The starting design is a nanobody of 124 residues directed at riboflavin synthase from a Gammaproteobacteria bacterium. Its CDR2 lies across a largely hydrophobic patch of the target, while CDR3 reaches a neighbouring surface of helix and strand. Structures and effects on binding alike are computed here, and none has been measured.

Target sequence: MFTGIVEEVCKITDIDNTNRGYKLHIEFPQFLNNLKIGDSISINGTCLTIENIIDSVYTFSLSPETLKITTLKNYKNNDFVNIETPLTINKFVSGHIVNGHIDCKAKLINIEKDINSWKIELKIDQNFTKYIIPKGCICIDGVSLTVNSINNNIFDVMIIPHTFSNTIIQYYKNDIEVNIEVDMLLKHLEKMKND

Starting nanobody: QVQLQESGGGLVQAGGSLRLSCAASGRTDSLNAVGWFRQAPGKEREFVAAVFSANGFTYYADSVKGRFTISRDNAKNTVFLQMNSLKPEDTAVYYCAGLARFRPILEPENYDYWGKGTQVTVSS

Residues are numbered sequentially along each chain, without antibody conventions, and all changes are made to the binder. Its Phe52 and Phe57 both rest on the target's Trp118 and Phe164, its Phe102 lies between the target's Val9, Phe80 and Tyr171, and its Arg103 forms a salt bridge with the target's Glu8.

Round 1 combines Phe52Asn in CDR2 with Phe102Thr and Ile105His in CDR3. Both phenylalanines meet aromatic target residues, whereas Ile105 only grazes the target's Ser165. When these changes are applied, contact with the target is expected to weaken, and the starting design remains the running best. The variant cannot be placed reliably. Small polar side chains probably cannot cover the surface that the rings did.

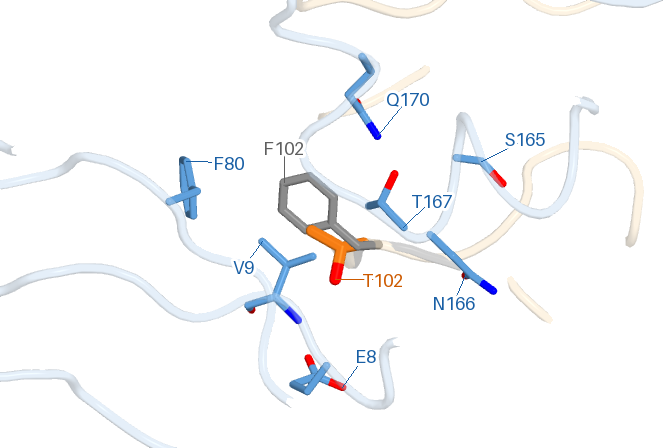
Phe102Thr, overlaid on the earlier pose near the target's Val9, Phe80 and Asn166, with the old side chain gray, the new one orange and target residues blue. Each close-up shows one of several predicted models, with close polar atoms joined by dashes; a bond that most other predictions lack is treated as absent in the text.

Round 2 makes a single CDR3 change, Pro104Asn, where the proline leans on the target's Asn166. The variant is predicted to bind more strongly and becomes the running best. Its backbone at 104 now hydrogen bonds to that same target residue. Removing proline frees an amide group and lets the loop adjust, which may explain the gain.

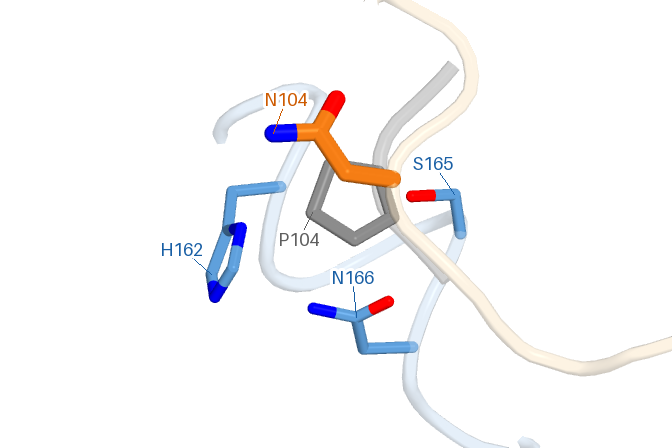
Pro104Asn beside the target's His162, Ser165 and Asn166.

Round 3 tries Phe57Asn, Tyr59Phe and Arg103Gln. Phe57 covers the target's Ile111, Lys113, Trp118 and Phe164, Tyr59 meets the target's Asn116 and Pro161, and Arg103 supplies the salt bridge. The variant shows greatly reduced predicted binding and is discarded. No dependable pose emerges. Losing an aromatic ring and a charge pair together is a plausible cause.

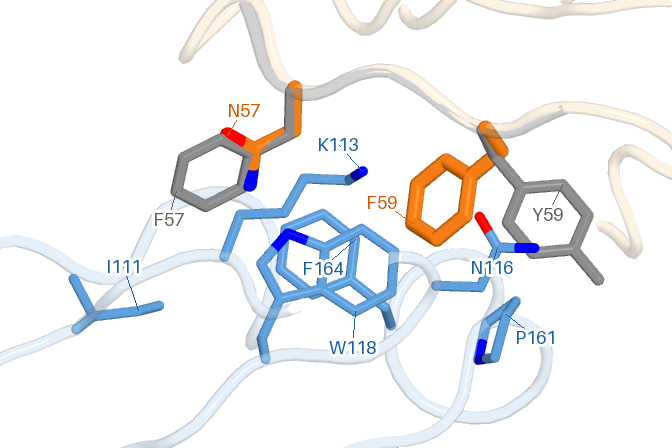
Phe57Asn and Tyr59Phe, overlaid on the earlier pose near the target's Trp118, Pro161 and Phe164.

Round 4 pairs Asn32Gln in CDR1 with Asn104Leu. The asparagines hydrogen bond to the target's Tyr171 and Asn166, respectively. Grafting these changes onto the running best is expected to loosen its grip greatly, so neither is kept. The placement is uncertain. Glutamine may overshoot its partner, or leucine may suit its polar surroundings poorly.

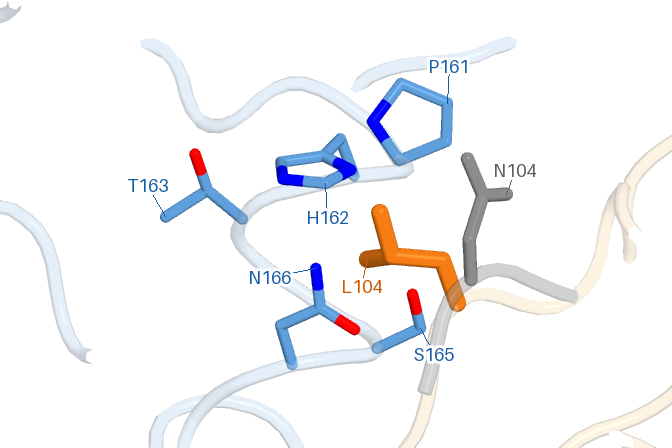
Asn104Leu, overlaid on the earlier pose near the target's His162, Ser165 and Asn166.

Round 5 revisits both asparagines with Asn32Arg and Asn104Asp, and adds Val34Met at a CDR1 position with no lasting target contact. With these changes, the modelled contact strengthens, and all three enter the running best. Arg32 keeps the bond to the target's Tyr171 and also reaches its Phe80, while Asp104 switches to the target's His162. Met34 still has no stable partner. The binder's framework Lys65 gains contact with the target's Ile115, although its Thr58 loses a backbone bond to the target's Lys113. Arginine can lie against aromatic rings and aspartate pairs well with histidine, so either could contribute.

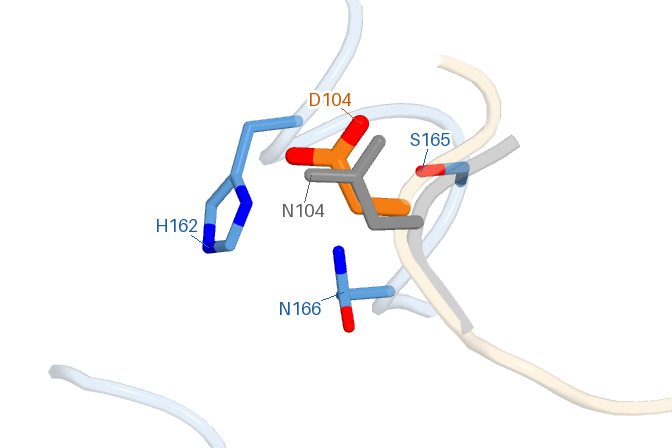
Asn104Asp beside the target's His162, Ser165 and Asn166.

Round 6 introduces Asn55Ser and Phe57Tyr in CDR2. Asn55 touches the target's Phe164 and bonds to the backbone of its Gln170, while Phe57 sits on the hydrophobic patch. The variant is predicted to bind far less strongly and is set aside. It has no well-defined pose. Serine may be too short to reach the target backbone, or the tyrosine hydroxyl may be hard to accommodate.

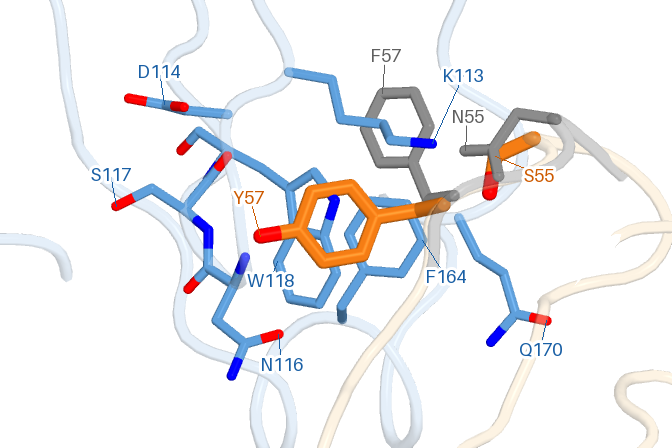
Phe57Tyr and Asn55Ser, overlaid on the earlier pose near the target's Trp118, Phe164 and Gln170.

Round 7 takes Phe57Tyr again, now with Tyr59Ile, replacing the ring that meets the target's Asn116 and Pro161. The variant shows improved predicted binding and becomes the running best. Tyr57 gives up the target's Ile111 but retains its other partners, and Ile59 adds the target's Trp118. The binder's Thr58 recovers its backbone bond, and its Ile105 settles against the target's Ser165, bonding through its own backbone. A compact, branched side chain at 59 may let CDR2 seat better. The loss in round 6 therefore probably reflects Ser55, or a need for Tyr57 to have Ile59 beside it.

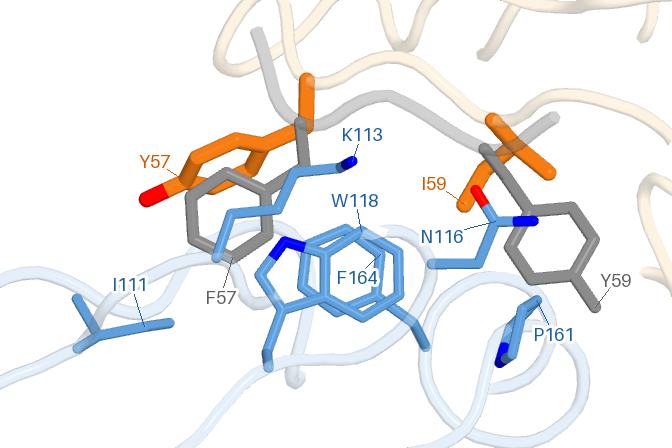
Phe57Tyr and Tyr59Ile beside the target's Asn116, Trp118, Pro161 and Phe164.

Round 8 applies Tyr57Arg, Ile59Leu and Ile105Val. The first two positions share the target's Trp118, and the third meets its Ser165. Grafting this set onto the running best is predicted to loosen its grip sharply, and it is dropped. No trustworthy placement is found. Arginine would bring a positive charge close to the target's Lys113, though the subtler aliphatic changes may also matter.

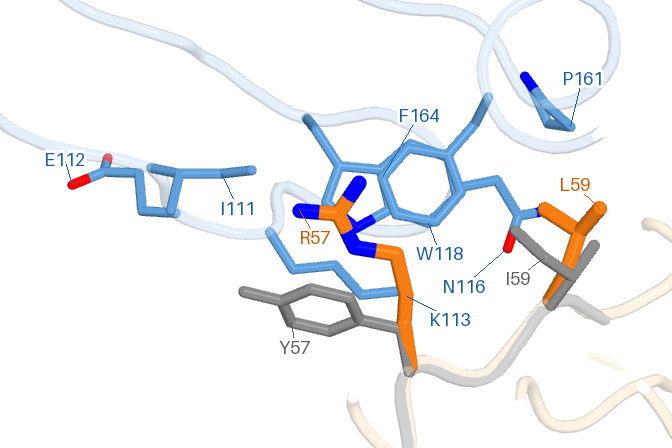
Tyr57Arg and Ile59Leu, overlaid on the earlier pose near the target's Lys113, Trp118 and Pro161.

Round 9 tests Phe52Tyr and Ile59Val, again at positions touching the target's Trp118. When they are applied, contact is expected to weaken, so the running best stands. Tyr52 keeps its aromatic partners and hydrogen bonds to the target's Ser165, but Val59 makes no persistent contact. The binder's Tyr60 and Arg103 lose backbone bonds to the target's Asn116 and Ser165, respectively, and its Lys65 leaves the target's Ile115. The new hydrogen bond apparently cannot offset these losses.

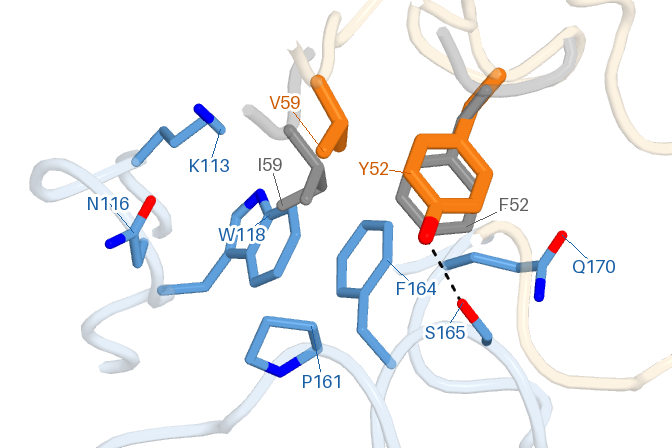
Phe52Tyr and Ile59Val beside the target's Trp118, Pro161 and Ser165.

Round 10 combines Phe52His and Ile59Leu, both on the hydrophobic patch, with Arg103Asn at the salt bridge. This variant is expected to bind much less strongly and is not retained. Its position on the target is unresolved. Histidine offers a smaller, more polar ring, and asparagine lacks the reach and charge to pair with the target's Glu8, so several causes are possible.

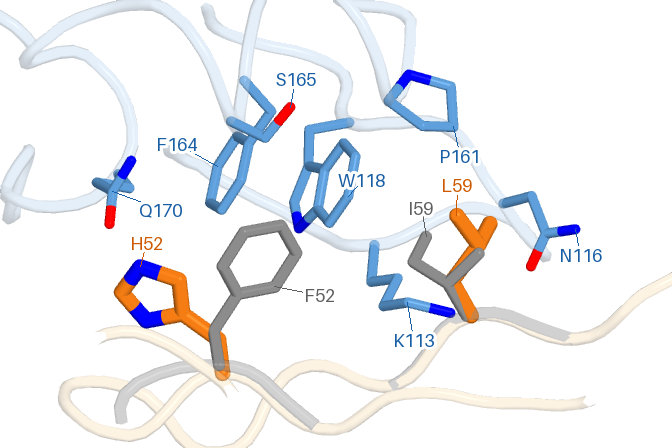
Phe52His and Ile59Leu, overlaid on the earlier pose near the target's Trp118, Pro161 and Phe164.

Round 11 couples Ile59Val with Asp104Gly, trimming side chains that meet the target's Asn116, Trp118 and Pro161 at one site and its His162 at the other. The variant shows reduced predicted binding and is left behind. Val59 no longer reaches the target's Asn116, and Gly104 merely brushes its Ser165 and Asn166. The binder's Thr58 gains a hydrogen bond to the target's Lys113, but its Arg32 loses the bond to the target's Tyr171 and its Ile105 packs less well. Both smaller residues probably leave useful space unfilled.

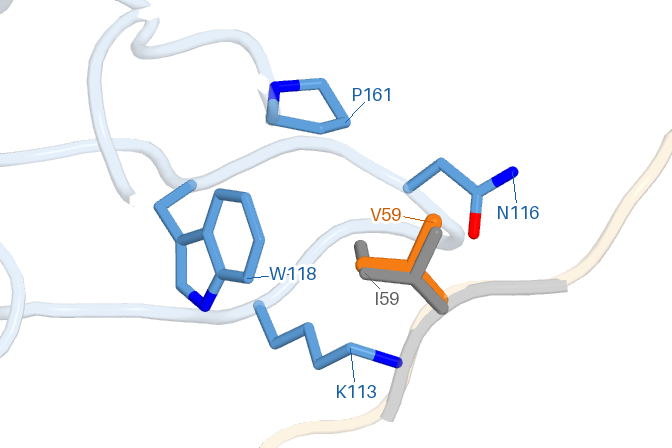
Ile59Val beside the target's Asn116, Trp118 and Pro161.

Round 12 makes Phe102Leu and Asp104Ser in CDR3. Phe102 spans the target's Val9, Phe80, Asn166, Gln170 and Tyr171, while Asp104 bonds to its His162. Grafting on this pair is expected to loosen the grip greatly, and the running best is unchanged. The modelled pose is unreliable. Leucine, though hydrophobic, may be a poor substitute for a flat ring, and serine gives up the charge beside the histidine.

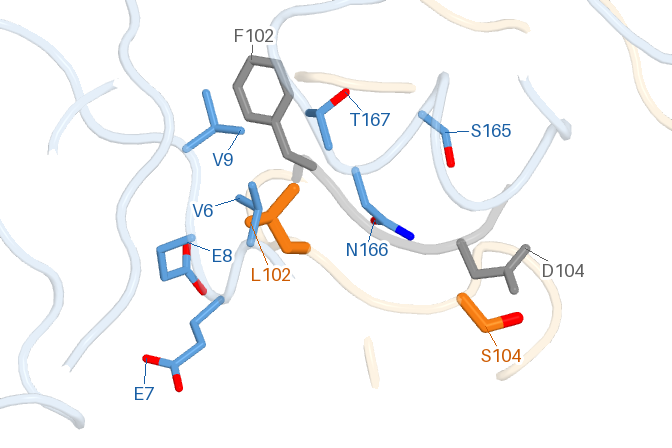
Phe102Leu and Asp104Ser near the target's Val9, Ser165 and Asn166.

Round 13 restores starting residues through Tyr57Phe, Ile59Tyr and Asp104Pro, at positions currently meeting the target's Trp118 and His162. With these changes, the modelled contact weakens markedly, so they are rejected. Phe57 trades the target's Lys113 for its Ile111, Tyr59 misses its Trp118, and Pro104 touches its His162 and Asn166 without hydrogen bonding. The binder's Phe102 picks up the target's Thr167, but its Ile105 loses hold of the target's Ser165. Lost hydrogen bonds may contribute, although the contacts do not fully explain so large a drop.

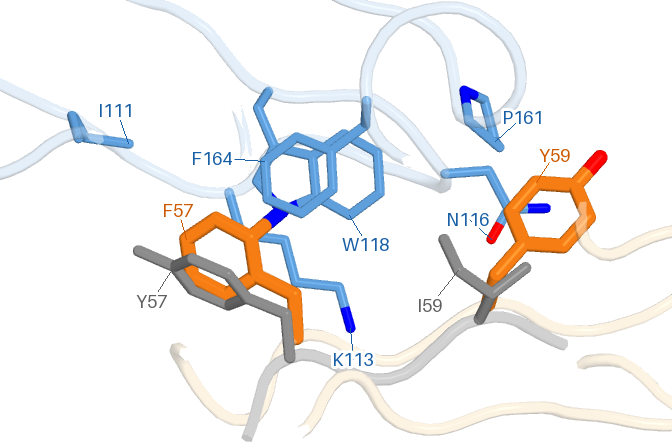
Tyr57Phe and Ile59Tyr beside the target's Ile111, Trp118 and Pro161.

Round 14 tries Ala54Tyr, Tyr57Thr and Arg103His. Ala54 sits against the target's Tyr171, Tyr57 on the hydrophobic patch, and Arg103 opposite the target's Glu8. The variant is predicted to bind far less strongly and is discarded. It cannot be positioned with confidence. Crowding at 54, a missing ring at 57 and loss of the salt bridge are all plausible reasons.

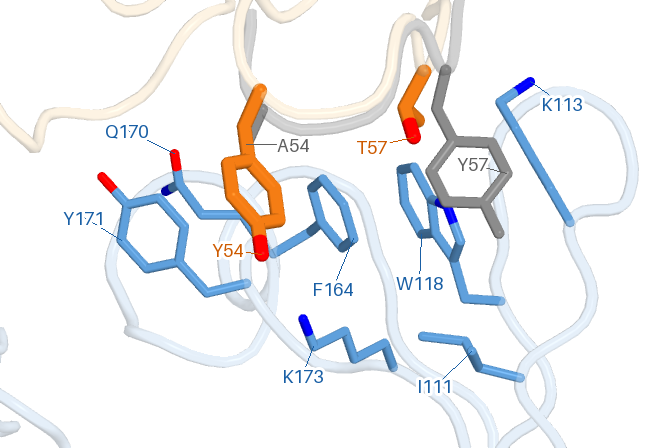
Tyr57Thr and Ala54Tyr near the target's Trp118, Phe164 and Tyr171.

Round 15 pairs Arg32Lys with Phe52Ile. Arg32 engages the target's Phe80 and Tyr171, and Phe52 its Trp118, Phe164 and Ser165. The variant shows much reduced predicted binding and is not kept. Again, no credible pose results. Charge and hydrophobicity are preserved, which suggests that the flat shape of one or both original side chains matters.

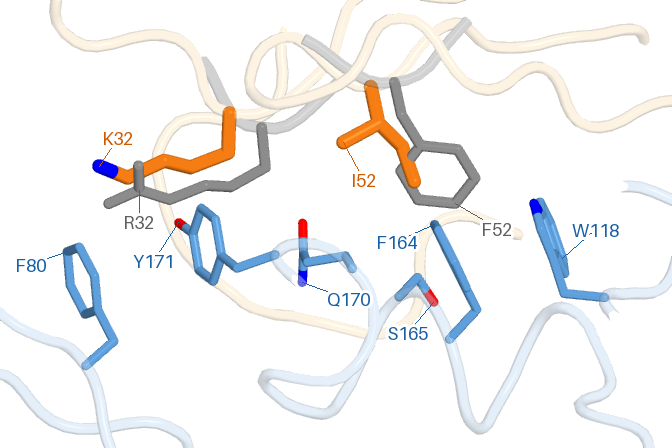
Phe52Ile and Arg32Lys near the target's Phe80, Trp118 and Tyr171.

Round 16 makes Asp104Glu alone, lengthening the acid that rests on and bonds to the target's His162. Grafting it onto the running best is predicted to loosen its grip, so aspartate stays. Glu104 maintains both kinds of contact, while the binder's distant Lys65 loses the target's Ile115. The local contacts do not explain the decline, but the longer side chain may be costlier to hold still.

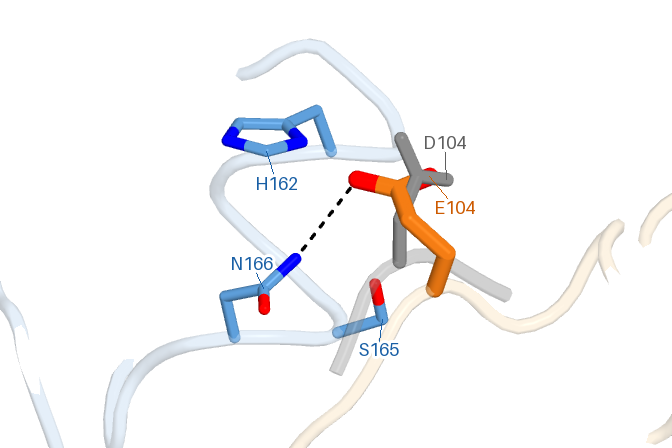
Asp104Glu beside the target's His162, Ser165 and Asn166.

The best design overall comes from round 7 and carries Asn32Arg, Val34Met, Phe57Tyr, Tyr59Ile and Pro104Asp relative to the start. It is predicted to bind far better than the starting nanobody, with moderate confidence in the modelled interface.

Final nanobody: QVQLQESGGGLVQAGGSLRLSCAASGRTDSLRAMGWFRQAPGKEREFVAAVFSANGYTIYADSVKGRFTISRDNAKNTVFLQMNSLKPEDTAVYYCAGLARFRDILEPENYDYWGKGTQVTVSS

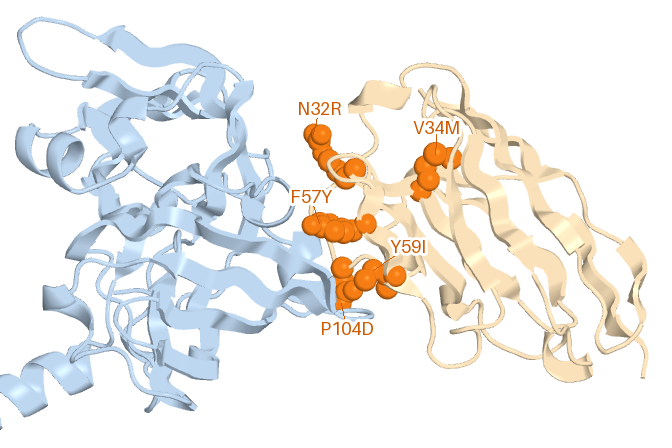
The whole final complex, with the target pale blue, the binder pale orange and side chains that differ from the start shown as orange spheres.

Against this target, the predictions favor aromatic rings at binder positions 52 and 57, with isoleucine at 59, to cover the target's Trp118, Pro161 and Phe164. They also favor phenylalanine at 102 and arginine at 32 against the target's Phe80 and Tyr171. Polar anchors complete the interface: the binder's Asn55 to the backbone of the target's Gln170, Arg103 to the target's Glu8, and the short acid Asp104 to the target's His162.

The predictions disfavor removing those rings or the salt bridge, shortening Ile59, and placing proline or glutamate at 104. Only the preferences at 104, asparagine over proline and aspartate over glutamate, come from single changes. The rest are inferred from combinations, and are best read as support for keeping these side chains together.